Interviewer: How does a nanobody grip a patch of greasy side chains, exposed backbone and scattered charges? That is the problem on this type III pantothenate kinase from Coriobacteriia.

The target sequence: MVAAKHSYGPPFLIIDCSMTVNCAVVDDEGTFLGGLIAPGISLSTQTLFQAAARLPMVSMSAPKSLIGKNNVESIRAGIVMGEVARIDGLIDMIRRELGYETKIILTGEDARMLAPLLAHDVTVDETLTMRGLKLLHAANRK

The starting nanobody, numbered sequentially like the target: DVQLQASGGGSVQAGGSLRLSCVASQNNVKLNVAGWYRQVPGSQRERVALIRFSTTKYAGSVEGRFTISRDNAKNSIYLQMNNLKPEDSAVYYCRAVIGDDYWGQGTQVTVSS

In silico complex, binder last:
Amino acid sequence: MVAAKHSYGPPFLIIDCSMTVNCAVVDDEGTFLGGLIAPGISLSTQTLFQAAARLPMVSMSAPKSLIGKNNVESIRAGIVMGEVARIDGLIDMIRRELGYETKIILTGEDARMLAPLLAHDVTVDETLTMRGLKLLHAANRK
Amino acid sequence: DVQLQASGGGSVQAGGSLRLSCVASQNNVKLNVAGWYRQVPGSQRERVALIRFSTTKYAGSVEGRFTISRDNAKNSIYLQMNNLKPEDSAVYYCRAVIGDDYWGQGTQVTVSS
């Protein structure tokens, strides 16, 4: 969080797309407001595989088609584009609640794959650490 | 692997038009996710246009003036830029997701007053 404040200037959202998706919200005065947490692509893929024994384990990459013609294509499209749709929608809802635009910084192991698929323009910065986000979040709790 | 070649940049007076082209090196690729970005020296690159499956999205600063399109038969993505302003001057890069994420090398656009 400190590195992001120095590099980007408020307001901004940081979205860490890894095993979980962690969004941190920094307002126009530089105050950490909080955020949200959701399961990421890897966790969603593992959950689907464990829940449905007949479905294959699928590596995640950008789908070639939104409407899959087999289980592998359908799983890839659903999980990857479902995550894209969720991130797009959450950004919209957060910006609406704030009442102003923010810079969006994407990080985590899935950031490079997701960034070009998002409707929102994002900056990918893989130098941000999960530890820094957790420490900032903890410091702003009562 | 795929290479993207961007072209069509140049110099134009304010109010003029340019059409950028971006050609993928492989035939029979589907350009379902593609975009145009621009960068002024010393600034971060910004996206100006996105085509994603059947939808398009534009930066507010170019909406109504720029149009992204694709022609899968020609493995190409285009950016029609109308009513150009000096602040549109930048290096323009195309980007496409064809399995992996690919970038063109850029083409310079210069708009004079």

Designer: Every binding verdict here is computed from predicted structures, and neither is measured. Initially, the nanobody's Arg52 forms a salt bridge with target Asp88, while its Asn32, Arg47 and Arg52 hydrogen-bond to target backbone. Its Val33, Phe53, Arg95 and Val97 provide packing.

Interviewer: What's F53L/G99P/D101E likely to do to binding?

Designer: Likely diminish it greatly. Phe53 in CDR2 lies against target Ser65, Leu66 and Met81, while CDR3's Gly99 and Asp101 only graze the surface. The candidate has no reliable pose. Losing the ring or stiffening the loop could be responsible.

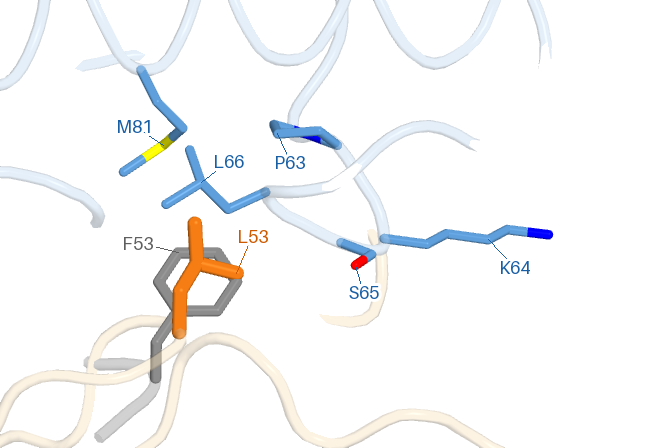
F53L near target Ser65, Leu66 and Met81, with the old side chain gray, the new orange and target residues blue. Only one of the repeated predictions is pictured each time, with dashes for its possible hydrogen bonds; the discussion ignores those that don't recur across predictions.

Interviewer: What's the binding verdict on R52Y/R95F?

Designer: Unfavorable: much weaker predicted binding, with no dependable pose. Arg52 in CDR2 engages target Asp88 and the Leu117 backbone, and Arg95 in CDR3 rests on target Pro116. Tyrosine cannot supply that salt bridge, a plausible cause.

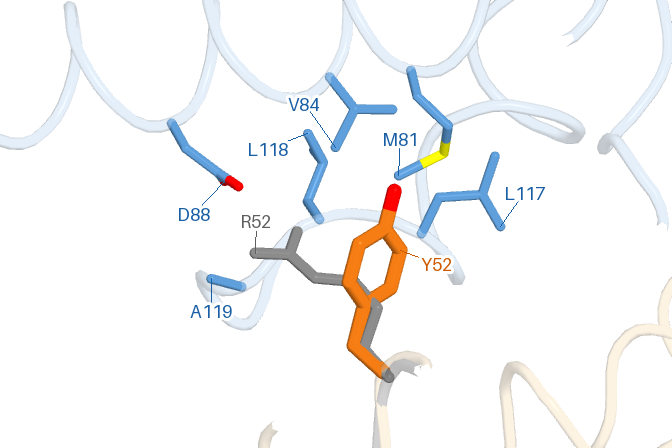
R52Y overlaid on the parent's pose, near target Asp88 and Leu117.

Interviewer: Does V29I/F53Y sacrifice binding strength?

Designer: No, predicted strength improves. Tyr53 still covers target Leu66 and Met81 and adds a hydrogen bond to the Pro63 backbone. CDR1 position 29 makes no lasting contact either way, though it could share the credit. This becomes the parent sequence.

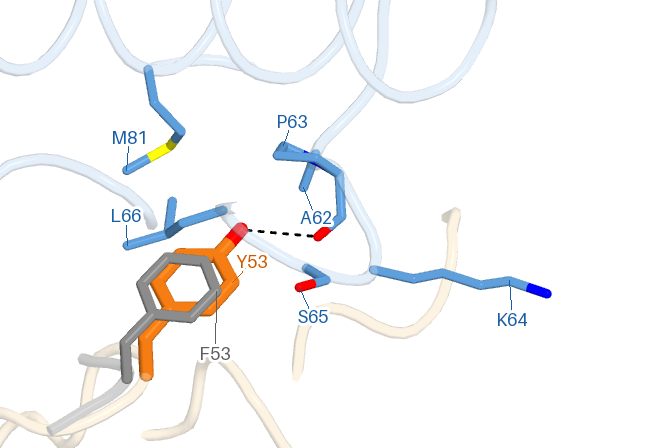
F53Y beside target Pro63, Leu66 and Met81.

Interviewer: What's Y53F/T55V/G99E likely to do?

Designer: Likely weaken binding sharply. Phe53 gives up the bond to target Pro63 and the Leu66 packing, retaining Met81 and touching Ser65. Neither CDR2's Val55 nor Glu99 holds a steady contact, so their share is unclear.

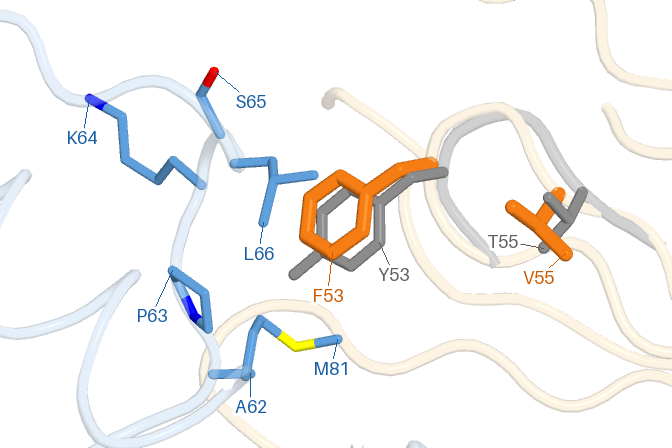
Y53F and T55V, with target Pro63, Ser65, Leu66 and Met81.

Interviewer: And the verdict on R52I/Y53W/K57M?

Designer: Strongly unfavorable in prediction, and the pose is uncertain. Isoleucine cannot pair with target Asp88, tryptophan lacks the hydroxyl that reaches Pro63, and methionine displaces a CDR2 lysine resting on Ala119. Any could contribute.

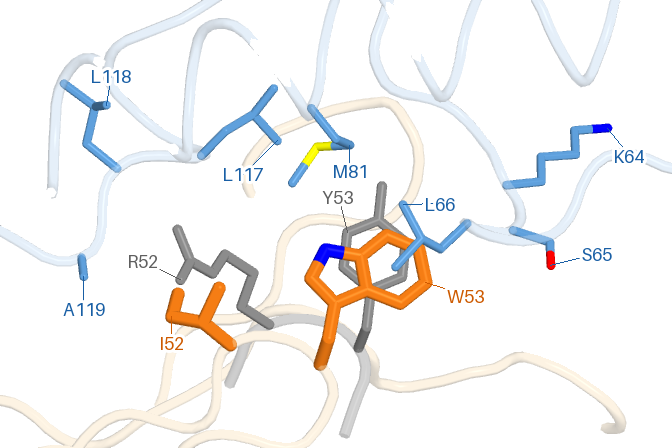
Y53W and R52I near target Leu66, Met81 and Leu117.

Interviewer: Does N28G/N32G/Y53F sacrifice strength?

Designer: Yes, predicted strength falls. Two hydrogen bonds to target backbone disappear: CDR1's Asn32 to Lys64, and Tyr53 to Pro63. Position 28 has no steady contact. Extra packing, Arg52 on target Met81 and Val97 on target Leu117, apparently cannot compensate.

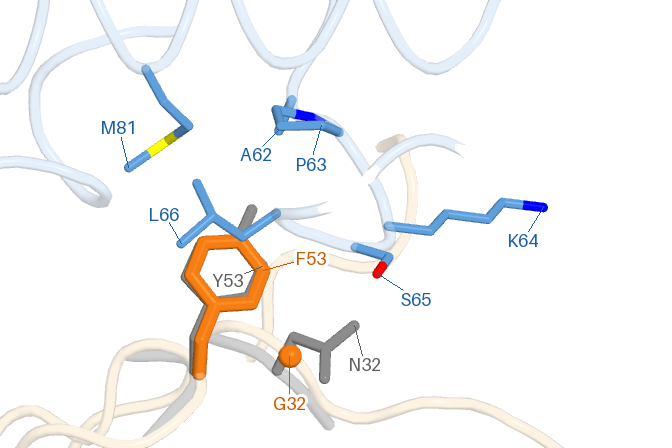
Y53F and N32G beside target Pro63, Lys64 and Met81.

Interviewer: What should V33K/G99L do to binding?

Designer: Likely diminish it severely, and no convincing pose emerges. Val33 in CDR1 sits against target Leu117, probably a poor neighbor for lysine's charge. Leucine also restricts a flexible loop position that only skims target Ser61.

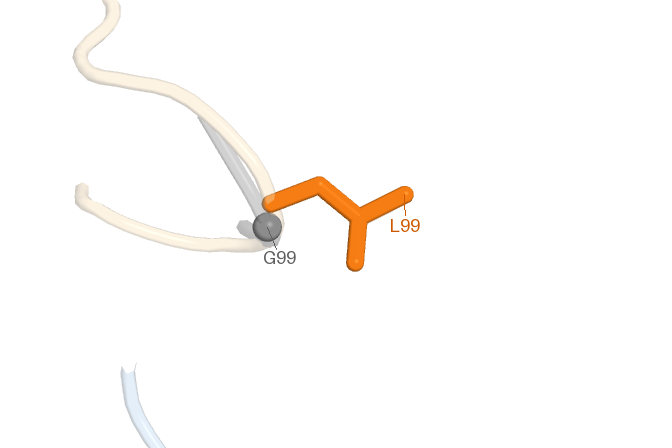
G99L overlaid on the parent's pose, with no target residue close enough to draw.

Interviewer: What's the verdict on N28G/Y53F/K57Y?

Designer: Favorable: stronger predicted binding. Gly28 makes no steady contact, and Phe53 exchanges the target Pro63 bond for packing across Ser65, Leu66 and Met81. Tyr57 rests on target Ala119 as lysine did, perhaps offering a broader face. The earlier N28G/N32G/Y53F candidate shares two replacements, so keeping Asn32, adding Tyr57, or both make the difference. This is the new parent sequence.

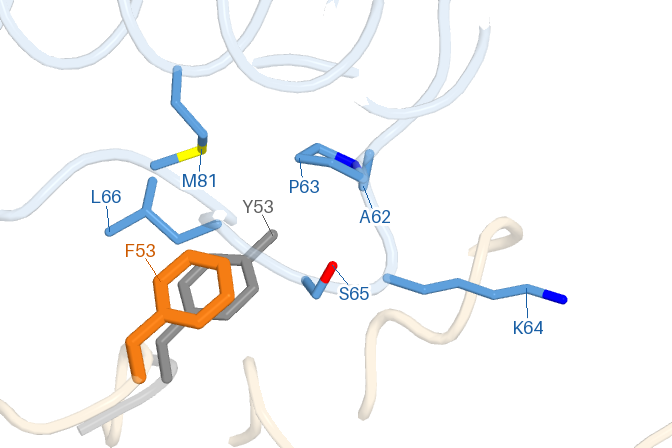
Y53F against target Ser65, Leu66 and Met81.

Interviewer: Does I29V/T55V/Y57K cost binding strength?

Designer: Yes, a great deal is predicted to go. Lys57 still reaches target Ala119, and positions 29 and 55 remain without stable contacts. The contacts don't explain the drop.

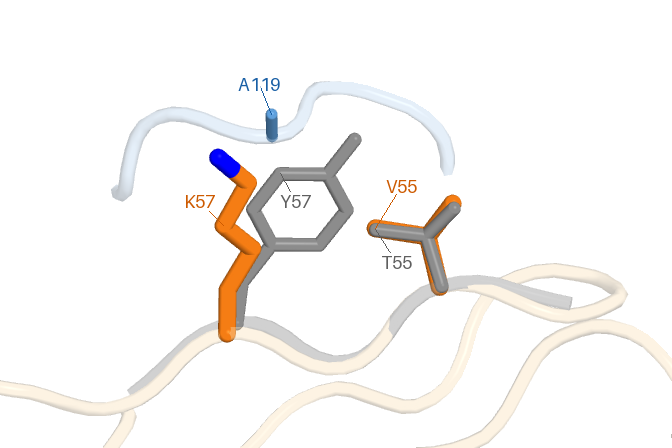
Y57K and T55V, with target Ala119.

Interviewer: What's N32Q/Y57V/R95F likely to do?

Designer: Likely reduce binding. The longer Gln32 loses the bond to target Lys64, Phe95 only brushes Pro116, and Val57 stays on Ala119. The nanobody's Arg47 gains a bond to target Pro116's backbone, and its Arg52 gains packing on Ala119, seemingly too little in return.

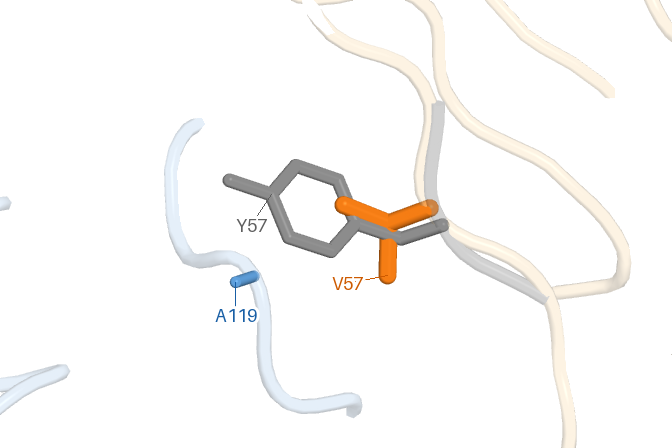
Y57V beside target Ala119.

Interviewer: Your verdict on L50Y/V97M?

Designer: Unfavorable: far weaker modelled binding. CDR2's Leu50 scarcely meets the target, whereas Tyr50 packs on Pro116 and Leu117 and hydrogen-bonds to their backbone. Met97 keeps target Pro116 but loses valine's contact with Leu117. The two larger side chains may crowd the same patch.

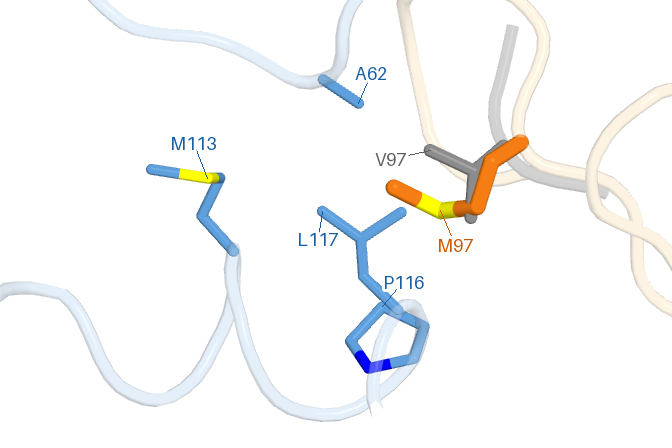
V97M near target Pro116 and Leu117.

Interviewer: Does L50I/R52Y/G99A sacrifice strength?

Designer: Yes, heavily, by prediction, and no trustworthy pose remains. Leu50 and Gly99 make only glancing contacts, so suspicion falls on losing Arg52's links to target Asp88 and Leu117, though that replacement isn't isolated.

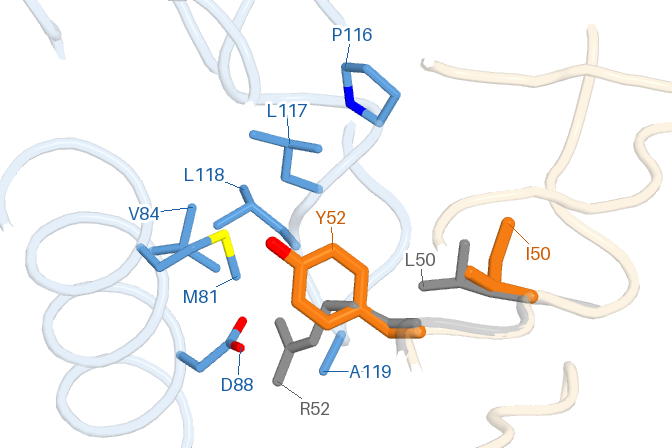
R52Y and L50I overlaid on the parent's pose, near target Asp88, Pro116 and Leu117.

Interviewer: What's the likely effect of N32H/L50F/Y57R?

Designer: Much weaker binding is expected. Phe50 gains packing along target Leu117 to Ala119, Arg57 stays on Ala119, and the nanobody's Asp101 settles against Pro116. But His32 loses the bond to target Lys64, and framework Arg47 loses its backbone bond to target Asp121. Added packing seems a poor trade for those bonds.

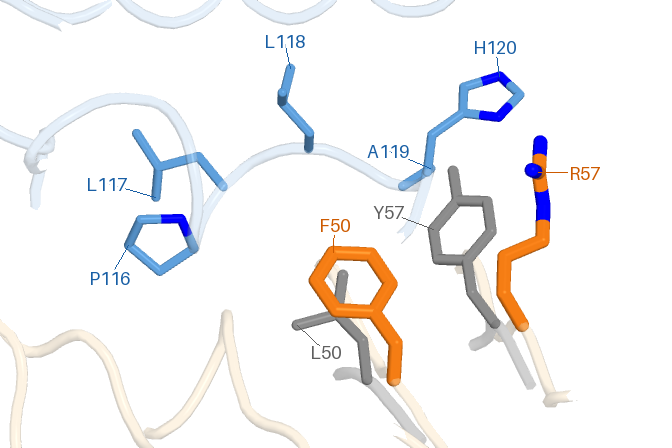
L50F and Y57R near target Leu117, Leu118 and Ala119.

Interviewer: What's the verdict on Y57G/V97D?

Designer: Very unfavorable in the model, with no settled pose. Glycine removes the side chain covering target Ala119. Aspartate puts charge where valine meets target Pro116 and Leu117, and stripping away its water would probably be costly.

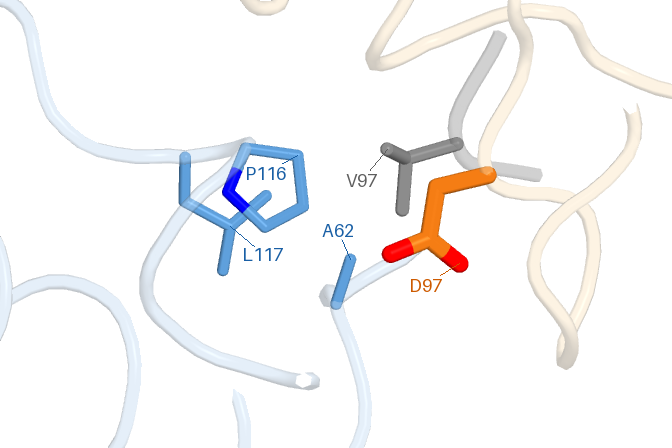
V97D near target Pro116 and Leu117.

Interviewer: Does I29V/K30I/V97Y sacrifice strength?

Designer: Yes, predicted strength drops steeply. CDR1 positions 29 and 30 have no persistent contacts before or after. Tyr97 keeps target Pro116 and Leu117 and adds Ala62, but the nanobody's Arg95 loses its packing on Pro116. The ring may be too bulky here.

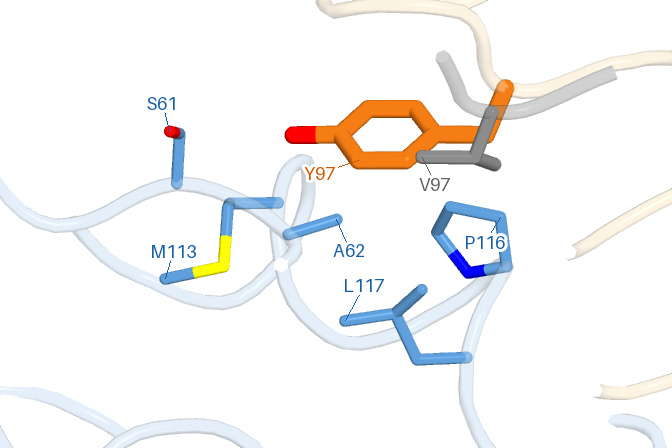
V97Y beside target Ala62, Pro116 and Leu117.

Interviewer: What's R52K/V97N likely to do to binding?

Designer: Likely diminish it greatly, and the pose can't be trusted. Lysine keeps the charge but lacks arginine's branched tip, which may be needed to engage target Asp88 and the Leu117 backbone together. Asparagine also puts a polar group against nonpolar target Pro116 and Leu117, so the blame can't be divided.

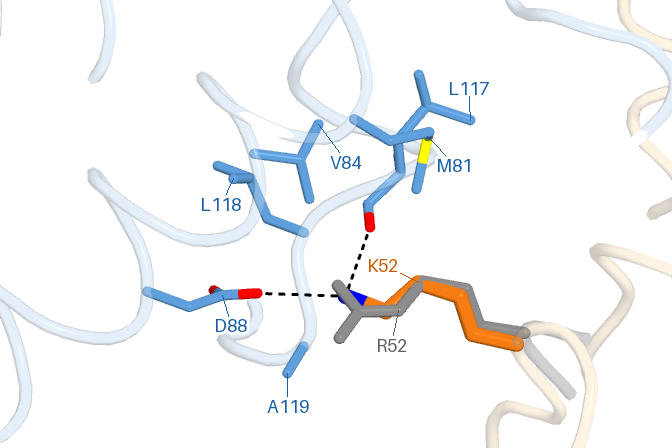
R52K near target Asp88 and Leu117.

Interviewer: Which sequence comes out best?

Designer: The N28G/Y53F/K57Y candidate. It differs from the start by N28G/V29I/K57Y, has a confidently modelled interface, and is predicted to bind far better.

Its sequence: DVQLQASGGGSVQAGGSLRLSCVASQNGIKLNVAGWYRQVPGSQRERVALIRFSTTYYAGSVEGRFTISRDNAKNSIYLQMNNLKPEDSAVYYCRAVIGDDYWGQGTQVTVSS

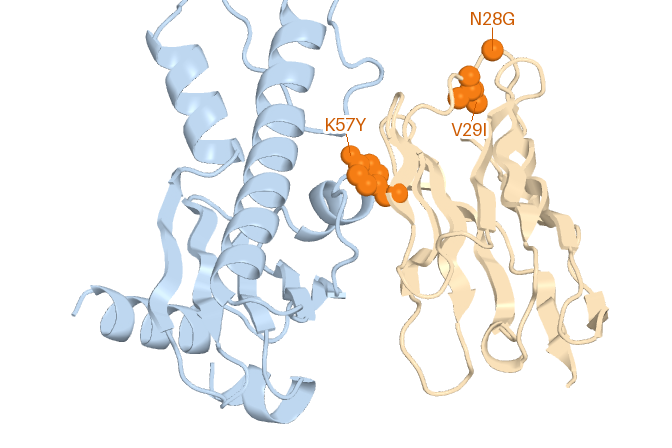
The whole final complex, target pale blue and nanobody pale orange, with side chains that differ from the start as orange spheres.

Interviewer: So what does this target want from a binder?

Designer: The predictions favor well-placed hydrogen bonds to its backbone: Asn32 to target Lys64, Arg47 to target Leu118, Ala119 and Asp121, and Arg52 to target Leu117, alongside its salt bridge with Asp88. Every candidate replacing Arg52 loses a reliable pose.

For packing, they favor phenylalanine or tyrosine at 53 over target Leu66 and Met81, and Tyr57 over target Ala119. Compact, nonpolar Val33 and Val97 suit target Leu117, with Val97 and Arg95 covering target Pro116.

They disfavor charge at 33, polarity or bulk at 97, rings at 50, and replacing Gly99. Since replacements always come in groups, each preference is an inference, but extra contacts alone don't ensure stronger predicted binding.